Biochemist: An arginine projects from a helix at this site on a C_GCAxxG_C_C family protein from Rhodospirillales, facing an antibody Fv.

The target sequence is: MSERIETAIEIFGPENCNCSQAVAVAFGEDVGMEKPMAMDVARGFGGGIGRFGLTCGAVTGALMILGLKVSKDEPDEKKAKAKAYEMAGEFRTKFEARHGTMECKSLVGIDLSTEEGKKLNDEKKITRTLCPDFVRTAAEILDDMV

The starting Fv is: VH: QVQLVQSGAEVKKPGSSVKVSCKASGGTLSYYPISWVRQAPGQGLEWMGWIIPYDGIENYAQKFQGRVIITADESSNTAYMELNSLKSEDTAVYYCAKNGPPQDDSGYSSSRDPAGIWGQGTMVTVSS VL: DIVLTQTPLSLPVSLGDQASISCRSSQSLTFGNGITFLHWYLQKPGQSPKLLIYKASNRASGVPDRFSGSGSGTDFTLKISRVEAEDLGVYFCSQMDVIFEATFGAGTKLELK

Modelled complex:
């Protein structure tokens, strides 16, 4: 397991980083993003965008990294946009091959925006147990792409 | 290739406790659930609980809640199951198992993978 | 708790026969991500269980292609296209999702007539 993948898994947790922050911090230096900015930019994407169960934070963190990589490699905006969409598609295909979807609610099987979902999550440790797997997958895909 | 090796057979008296160890070699236990499953003679399989050693998250079957303690020591790559207040019906083979398909070279592993790697089992006999 | 009901409990066969084992769950095992968390194990006498099929239809490494799994929701089937002597033993279906309590079916003993 590469150093960046280990870093993403190790800093993910309820007290430290959400999934998006973990991925963005672990890969940020290689694309010119300092840790404080990675923490700030990725903060709102936890819990599938603020706990609404939309796109998984590990995925959104990875897409931030891919966008910055494209900016470093491609100065023409039209070509940069096309390349970023191409890389997002590659990421999606690989992530969905492993996990079936990128939607947080579907990945964890509960709705964190409801009181019932929050209670079940607290009791069964669902996101604490499952989300490291999504962070690991995103980091492994990024390790091949960045 | 990960292998799980369990501690040896034990004979215990009713009311005592047993602690079975499960040492991994060829890979780390840290990121995956390590389950404990028992099988009484001539009976089926009964899940007791699991732990994820990395962050100490644990879950116990309702039947064993309050009697079983599952722990892990990352430095020795070893998981433990302690069963207290033993009764004769606790006589069984106790298995540890690690999530993940055995010998998967994909580079991706998940805590949702099935228990693909099992220890050899530890016979615990409870008799007076 | 999720209850897994296996049928039959005993399945006498001759070598070369096709065998079919059923497992029914009290609740759907297909979750919102489309993945089904139903697994199959074989336990030979004196041995630990061995994973055969995971997530309903995927063969574990080293498992011959004469083994196949199918099903979704609550109904699942394990098939052996041509039974060999090494296939004899007790087959268990299992749901072992890290979030929920794991459960096992009662087992199906595949044995010679």
């Amino acid at each position: 397991m590469s150093e960046r993948i280990e870093t993403a898994i190790e800093i993910f947790g309820p007290e430290n980083c959400n999934c998006s922050q973990a991925v963005a911090v672990a890969f940020g230096e290689d694309v010119g993003m300092e840790k404080p900015m990675a923490m700030d930019v990725a903060r709102g994407f936890g819990g599938g965008i603020g706990r609404f169960g939309l796109t998984c934070g590990a995925v959104t963190g990875a897409l931030m990294i891919l966008g910055l990589k494209v900016s470093k490699d491609e100065p023409d905006e039209k070509k940069a946009k096309a390349k970023a969409y191409e890389m997002a598609g590659e990421f999606r295909t690989k992530f969905e091959a492993r996990h079936g979807t990128m939607e947080c609610k579907s990945l964890v099987g509960i709705d964190l925006s409801t009181e019932e979902g929050k209670k079940l999550n607290d009791e069964k440790k669902i996101t604490r147990t499952l989300c490291p797997d999504f962070v690991r997958t995103a980091a492994e895909i990024l390790d091949d792409m960045v | 290739q990960v292998q799980l090796v369990q501690s040896g057979a034990e004979v215990k008296k009713p009311g005592s406790s047993v602690k079975v160890s499960c040492k991994a070699s060829g890979g780390t236990l840290s990121y995956y659930p390590i389950s404990w499953v028992r099988q009484a003679p001539g009976q089926g399989l009964e899940w007791m609980g699991w732990i994820i050693p990395y962050d100490g998250i644990e879950n116990y079957a309702q039947k064993f809640q309050g009697r079983v303690i599952i722990t892990a020591d990352e430095s020795s790559n070893t998981a433990y199951m302690e069963l207290n207040s033993l009764k004769s019906e606790d006589t069984a083979v106790y298995y540890c198992a690690k999530n993940g398909p055995p010998q998967d070279d994909s580079g991706y592993s998940s805590s949702r993978d099935p228990a693909g790697i099992w220890g050899q089992g530890t016979m615990v006999t409870v008799s007076s | 708790d999720i209850v897994l009901t296996q049928t039959p409990l005993s399945l006498p066969v001759s070598l070369g026969d096709q065998a079919s084992i059923s497992c029914r769950s009290s609740q759907s095992l297909t979750f919102g991500n489309g993945i089904t968390f139903l697994h199959w194990y074989l336990q030979k006498p004196g041995q630990s269980p061995k994973l055969l099929i995971y997530k309903a239809s995927n063969r574990a490494s080293g498992v011959p292609d004469r083994f196949s799994g199918s099903g979704s929701g609550t109904d699942f089937t394990l098939k052996i296209s041509r039974v060999e002597a090494e296939d004899l033993g007790v087959y268990f279906c299992s749901q072992m999702d890290v979030i929920f309590e794991a459960t096992f079916g009662a087992g199906t003993k595949l044995e010679l007539k």

How should I read the comparisons?

Structural biologist: Structures and outcomes alike are computed, with no experiment behind them. Each trial is compared with the reference, the best design so far. Binder residues carry VH or VL, and all others belong to the target. Numbering runs sequentially along each chain.

Biochemist: What does VH S111T do?

Structural biologist: It is predicted to impair binding. The serine, in CDR-H3, hydrogen-bonds to D133 and the backbone of T129. Threonine yields no reliable pose, perhaps because its extra methyl crowds this closely fitted polar spot.

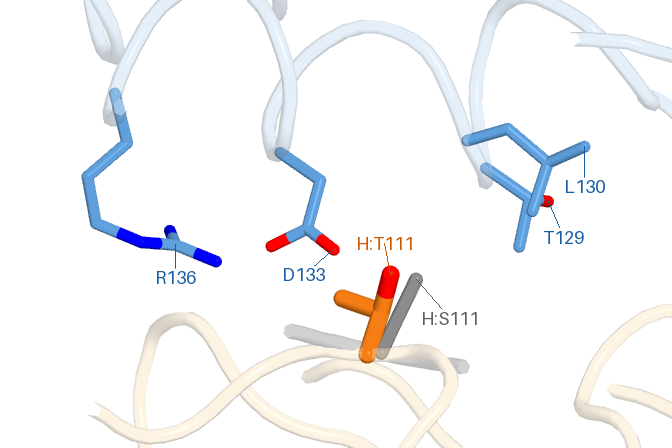
VH S111T near T129, L130, D133 and R136, with the old side chain gray, the new one orange and target residues blue. Only one of the repeated predictions is pictured each time, with dashes for its possible hydrogen bonds; the text counts only contacts that most of the models share.

Biochemist: And VH D113N, in the same loop?

Structural biologist: That is a predicted loss. The aspartate forms a salt bridge with R98, the arginine you mention. Asparagine has a similar shape but cannot be placed confidently, which suggests that the charge matters.

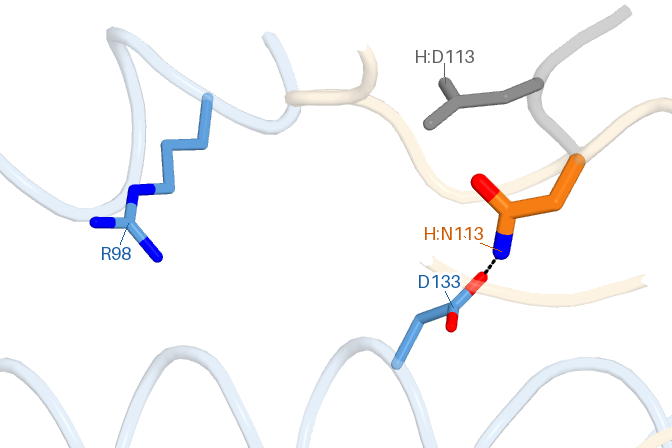
VH D113N beside target R98 and D133.

Biochemist: How does VH Y54W fare in CDR-H2?

Structural biologist: It comes out behind in the prediction. Tyrosine rests against E10 and hydrogen-bonds to the backbones of I9 and E10. Tryptophan's position is uncertain, but its larger ring may fit poorly here.

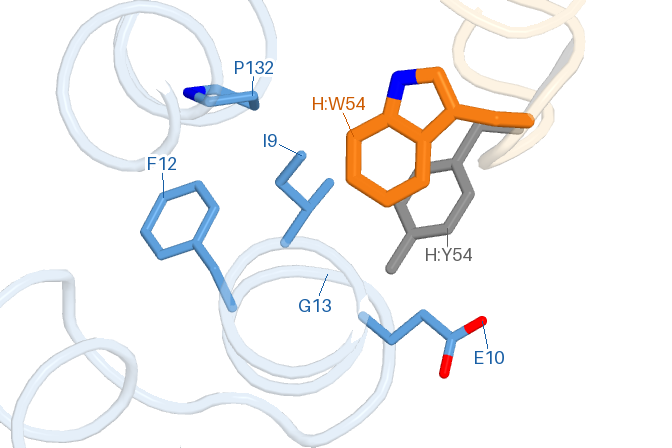
VH Y54W among target I9, E10, F12, G13 and P132.

Biochemist: What about the neighboring VH D55N?

Structural biologist: This replacement is computed to be favorable and becomes the reference. Both residues only graze R128. VH Y54 gains packing against I9 and loses its bond to the E10 backbone, while VH Y108 leaves T137. These shifts do not clearly explain the gain.

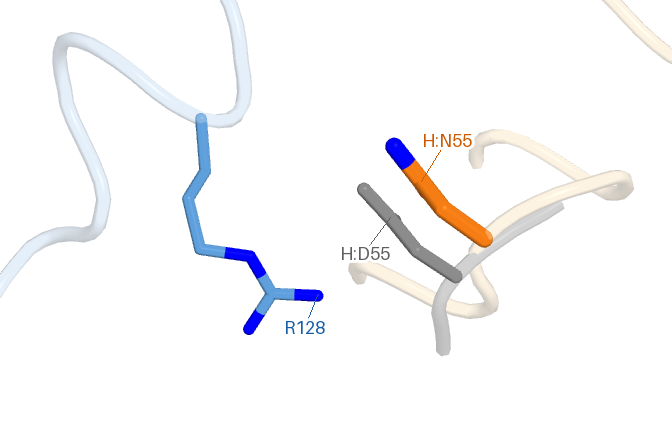
VH D55N next to target R128.

Biochemist: What happens with VH S106H/S109K?

Structural biologist: The pair is predicted to destabilize the complex. In CDR-H3, VH S106 lightly brushes R98 and E140, and VH S109 brushes D133. No dependable pose emerges afterward. Added bulk or charge could be responsible, but neither replacement can be singled out.

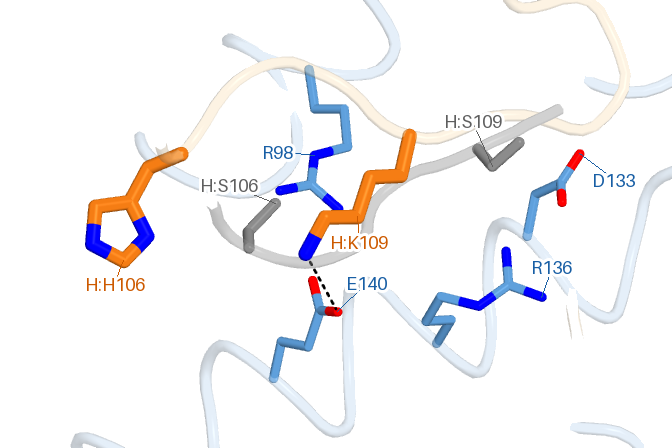
VH S106H/S109K with target R98, D133, R136 and E140.

Biochemist: And VH Y31D, in CDR-H1?

Structural biologist: A large predicted loss. Tyrosine lies against M1, I9 and E10 and hydrogen-bonds to E10. The aspartate variant has no trustworthy pose; it plausibly gives up that packing while bringing negative charge near a glutamate.

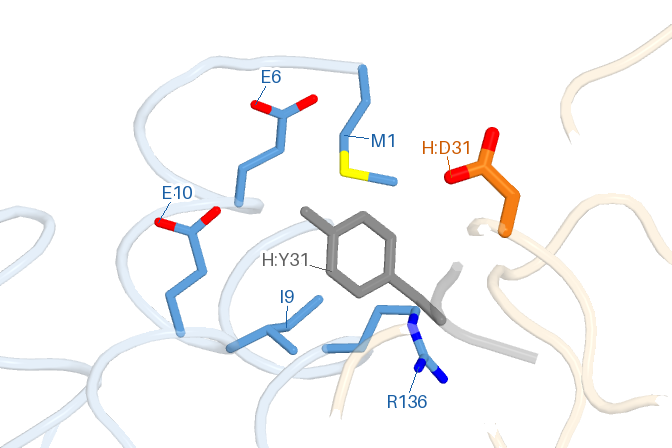
VH Y31D near target M1, E6, I9, E10 and R136.

Biochemist: What does VH Y31K/S109D give?

Structural biologist: It is computed to be unfavorable, and its geometry is unresolved. Lysine might suit E10 but lacks the ring that covers M1 and I9, while the aspartate might repel D133. Their effects cannot be separated.

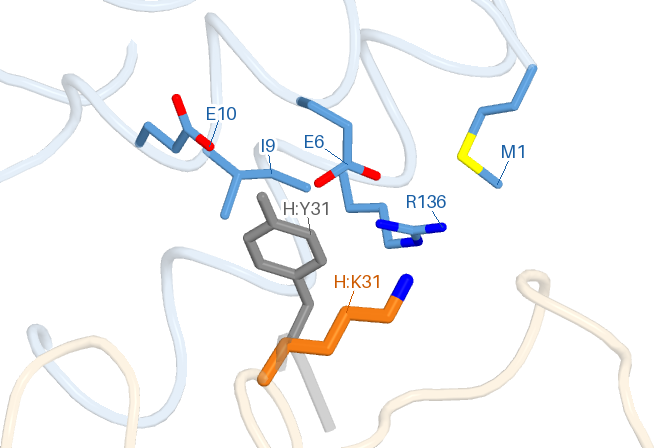
VH Y31K near target M1, E6, I9, E10 and R136.

Biochemist: How about VL G32P, in CDR-L1?

Structural biologist: It is predicted to stabilize the complex and is carried forward. Glycine scarcely reaches S106, whereas proline sits against S106 and G109. VL F31 gains packing with V108 and G109, and VL N33 forms a backbone-to-backbone hydrogen bond with S106, although VH R112 loses its bond to the V108 backbone. Proline may hold the loop in a shape that matches this surface.

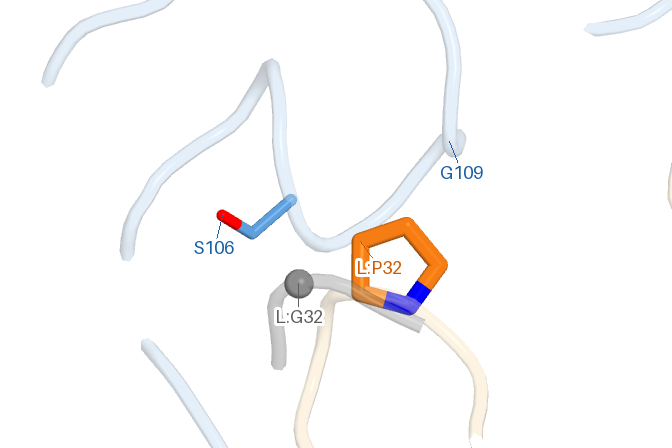
VL G32P beside target S106 and G109.

Biochemist: What comes of VH S30R/G107E?

Structural biologist: The pair comes out ahead in the prediction and joins the reference. Neither original residue has a steady target contact. Now VH R30 forms a salt bridge with E10, and VH E107 skims R98. VH Y54 gains P132 and VL V98 gains T129, while contacts from VH Y31 to R136, VL I99 to K124 and VL F100 to I126 disappear. Complementary charge is a reasonable explanation, but neither replacement is tested alone.

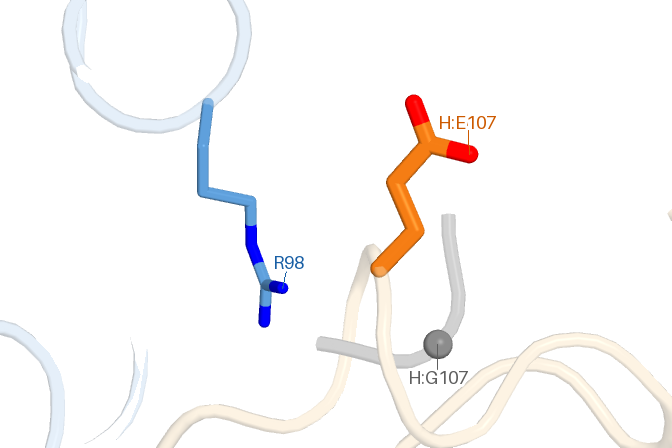
VH G107E beside target R98.

Biochemist: And VH Y54T?

Structural biologist: That is predicted to impair binding. Tyrosine now packs against I9 and P132, whereas threonine makes no lasting contact, and VH Y31 also loses its packing with E10. Taken with tryptophan, this suggests that tyrosine has about the size needed.

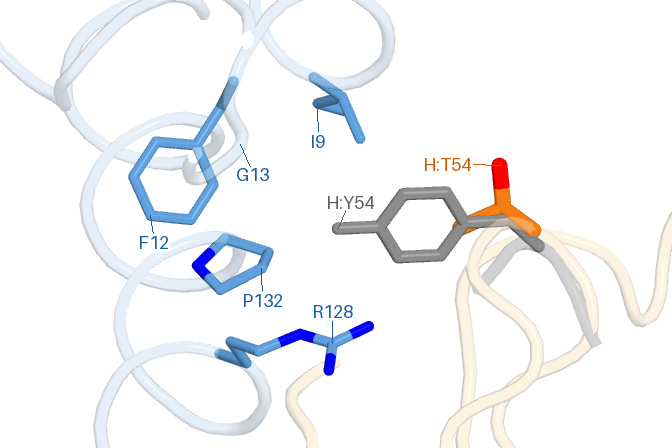
VH Y54T among target I9, F12, G13, R128 and P132.

Biochemist: What does VL A102I do in CDR-L3?

Structural biologist: The prediction is essentially unchanged, so the reference stays. Neither side chain steadily engages the target. Nearby, VL I99 picks up K124 while VL V98 releases T129, possibly an even exchange.

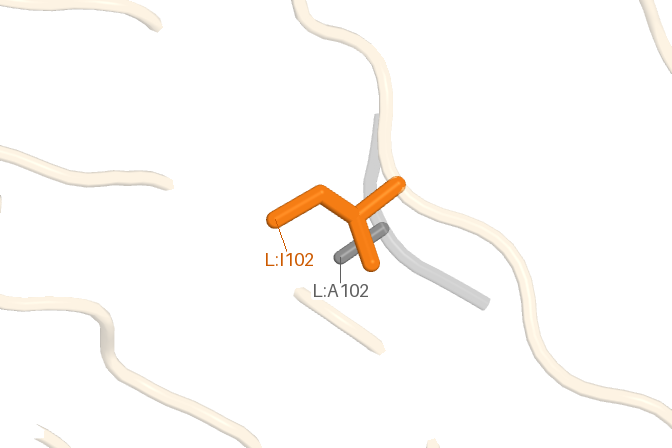
VL A102I, with no target residue close enough to draw.

Biochemist: How does VH Y108D fare in CDR-H3?

Structural biologist: It is computed to be strongly unfavorable. Tyrosine packs against R98 and hydrogen-bonds to it through its own backbone; aspartate trades both for a salt bridge. VH S111 and VL I99 gain packing, but VH Y31 loses M1, VH Y54 loses P132, and VL N33 loses its bond to S106. The new charge pair apparently cannot replace the ring's support for the wider interface.

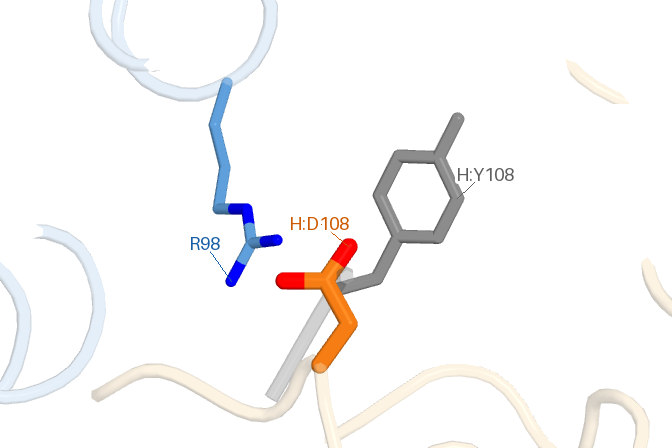
VH Y108D next to target R98.

Biochemist: What about VH S110N/VL F31A?

Structural biologist: Together they are a predicted loss. In CDR-H3, asparagine packs against D133, where serine by now only brushes D133 and R98. Alanine abandons the phenylalanine's contacts with V108 and G109. R136 also swaps a hydrogen bond with VH Y32 for bonds to the backbones of VH Y31 and VH S109. Losing the ring may be costly, but this trial does not isolate it.

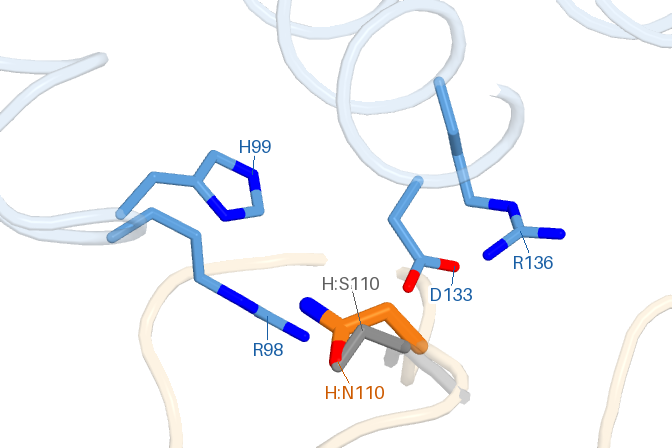
VH S110N with target R98, H99, D133 and R136.

Biochemist: And VL P32E?

Structural biologist: It comes out behind in the prediction. Glutamate still meets S106 and G109, but VH Y32 loses its packing and hydrogen bond with R136. Since glycine also trails proline, backbone restraint may matter more than simply touching this patch.

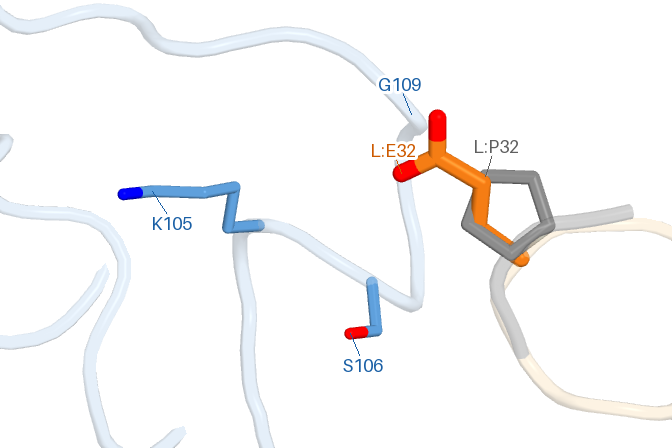
VL P32E near target K105, S106 and G109.

Biochemist: What happens with VH Y108H?

Structural biologist: It is about level in the prediction, and the reference keeps tyrosine. Histidine retains the backbone hydrogen bond to R98 but packs against E140 instead. VH Y31 gains contacts with E6 and R136, while VH Y32 loses its bond to R136. Given the aspartate result, this position seems to favor an aromatic ring.

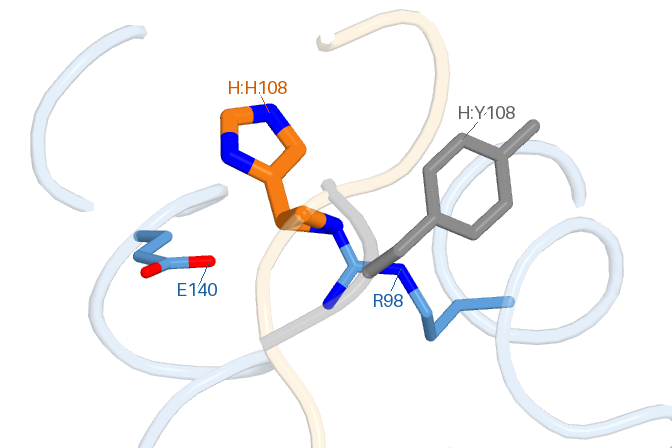
VH Y108H with target R98 and E140.

Biochemist: Which design is best overall?

Structural biologist: The one carrying VH S30R/D55N/G107E and VL G32P. It comes out far ahead of the start in the prediction, with moderate confidence in its modelled interface.

Its sequence is: VH: QVQLVQSGAEVKKPGSSVKVSCKASGGTLRYYPISWVRQAPGQGLEWMGWIIPYNGIENYAQKFQGRVIITADESSNTAYMELNSLKSEDTAVYYCAKNGPPQDDSEYSSSRDPAGIWGQGTMVTVSS VL: DIVLTQTPLSLPVSLGDQASISCRSSQSLTFPNGITFLHWYLQKPGQSPKLLIYKASNRASGVPDRFSGSGSGTDFTLKISRVEAEDLGVYFCSQMDVIFEATFGAGTKLELK

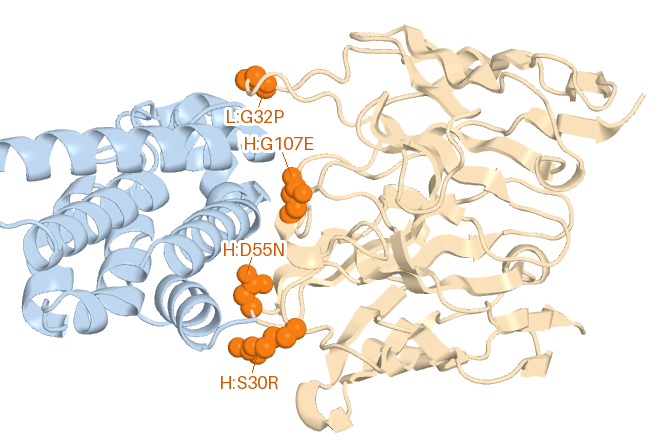
The final complex, with the target pale blue, the binder pale orange and side chains that differ from the start as orange spheres.

Biochemist: So what does this target want from a binder?

Structural biologist: Around I9 and E10, the predictions favor tyrosines at VH 31 and VH 54. At T129 and D133 they favor the small hydroxyl side chain of VH S111. At R98 they favor the negative charge of VH D113, alongside tyrosine or histidine at VH 108. The stretch from S106 to G109 suits rigid VL P32, with VL F31 packing beside it. Neutral asparagine is preferred to aspartate at VH 55, and VH R30 and VH E107, each facing an opposite charge, are supported only as a pair.

The predictions argue against enlarging VH S111, neutralizing VH D113, resizing VH Y54 or loosening the loop at VL P32. Above all, they disfavor exchanging the ring at VH 31 or VH 108 for aspartate, even where that creates a salt bridge.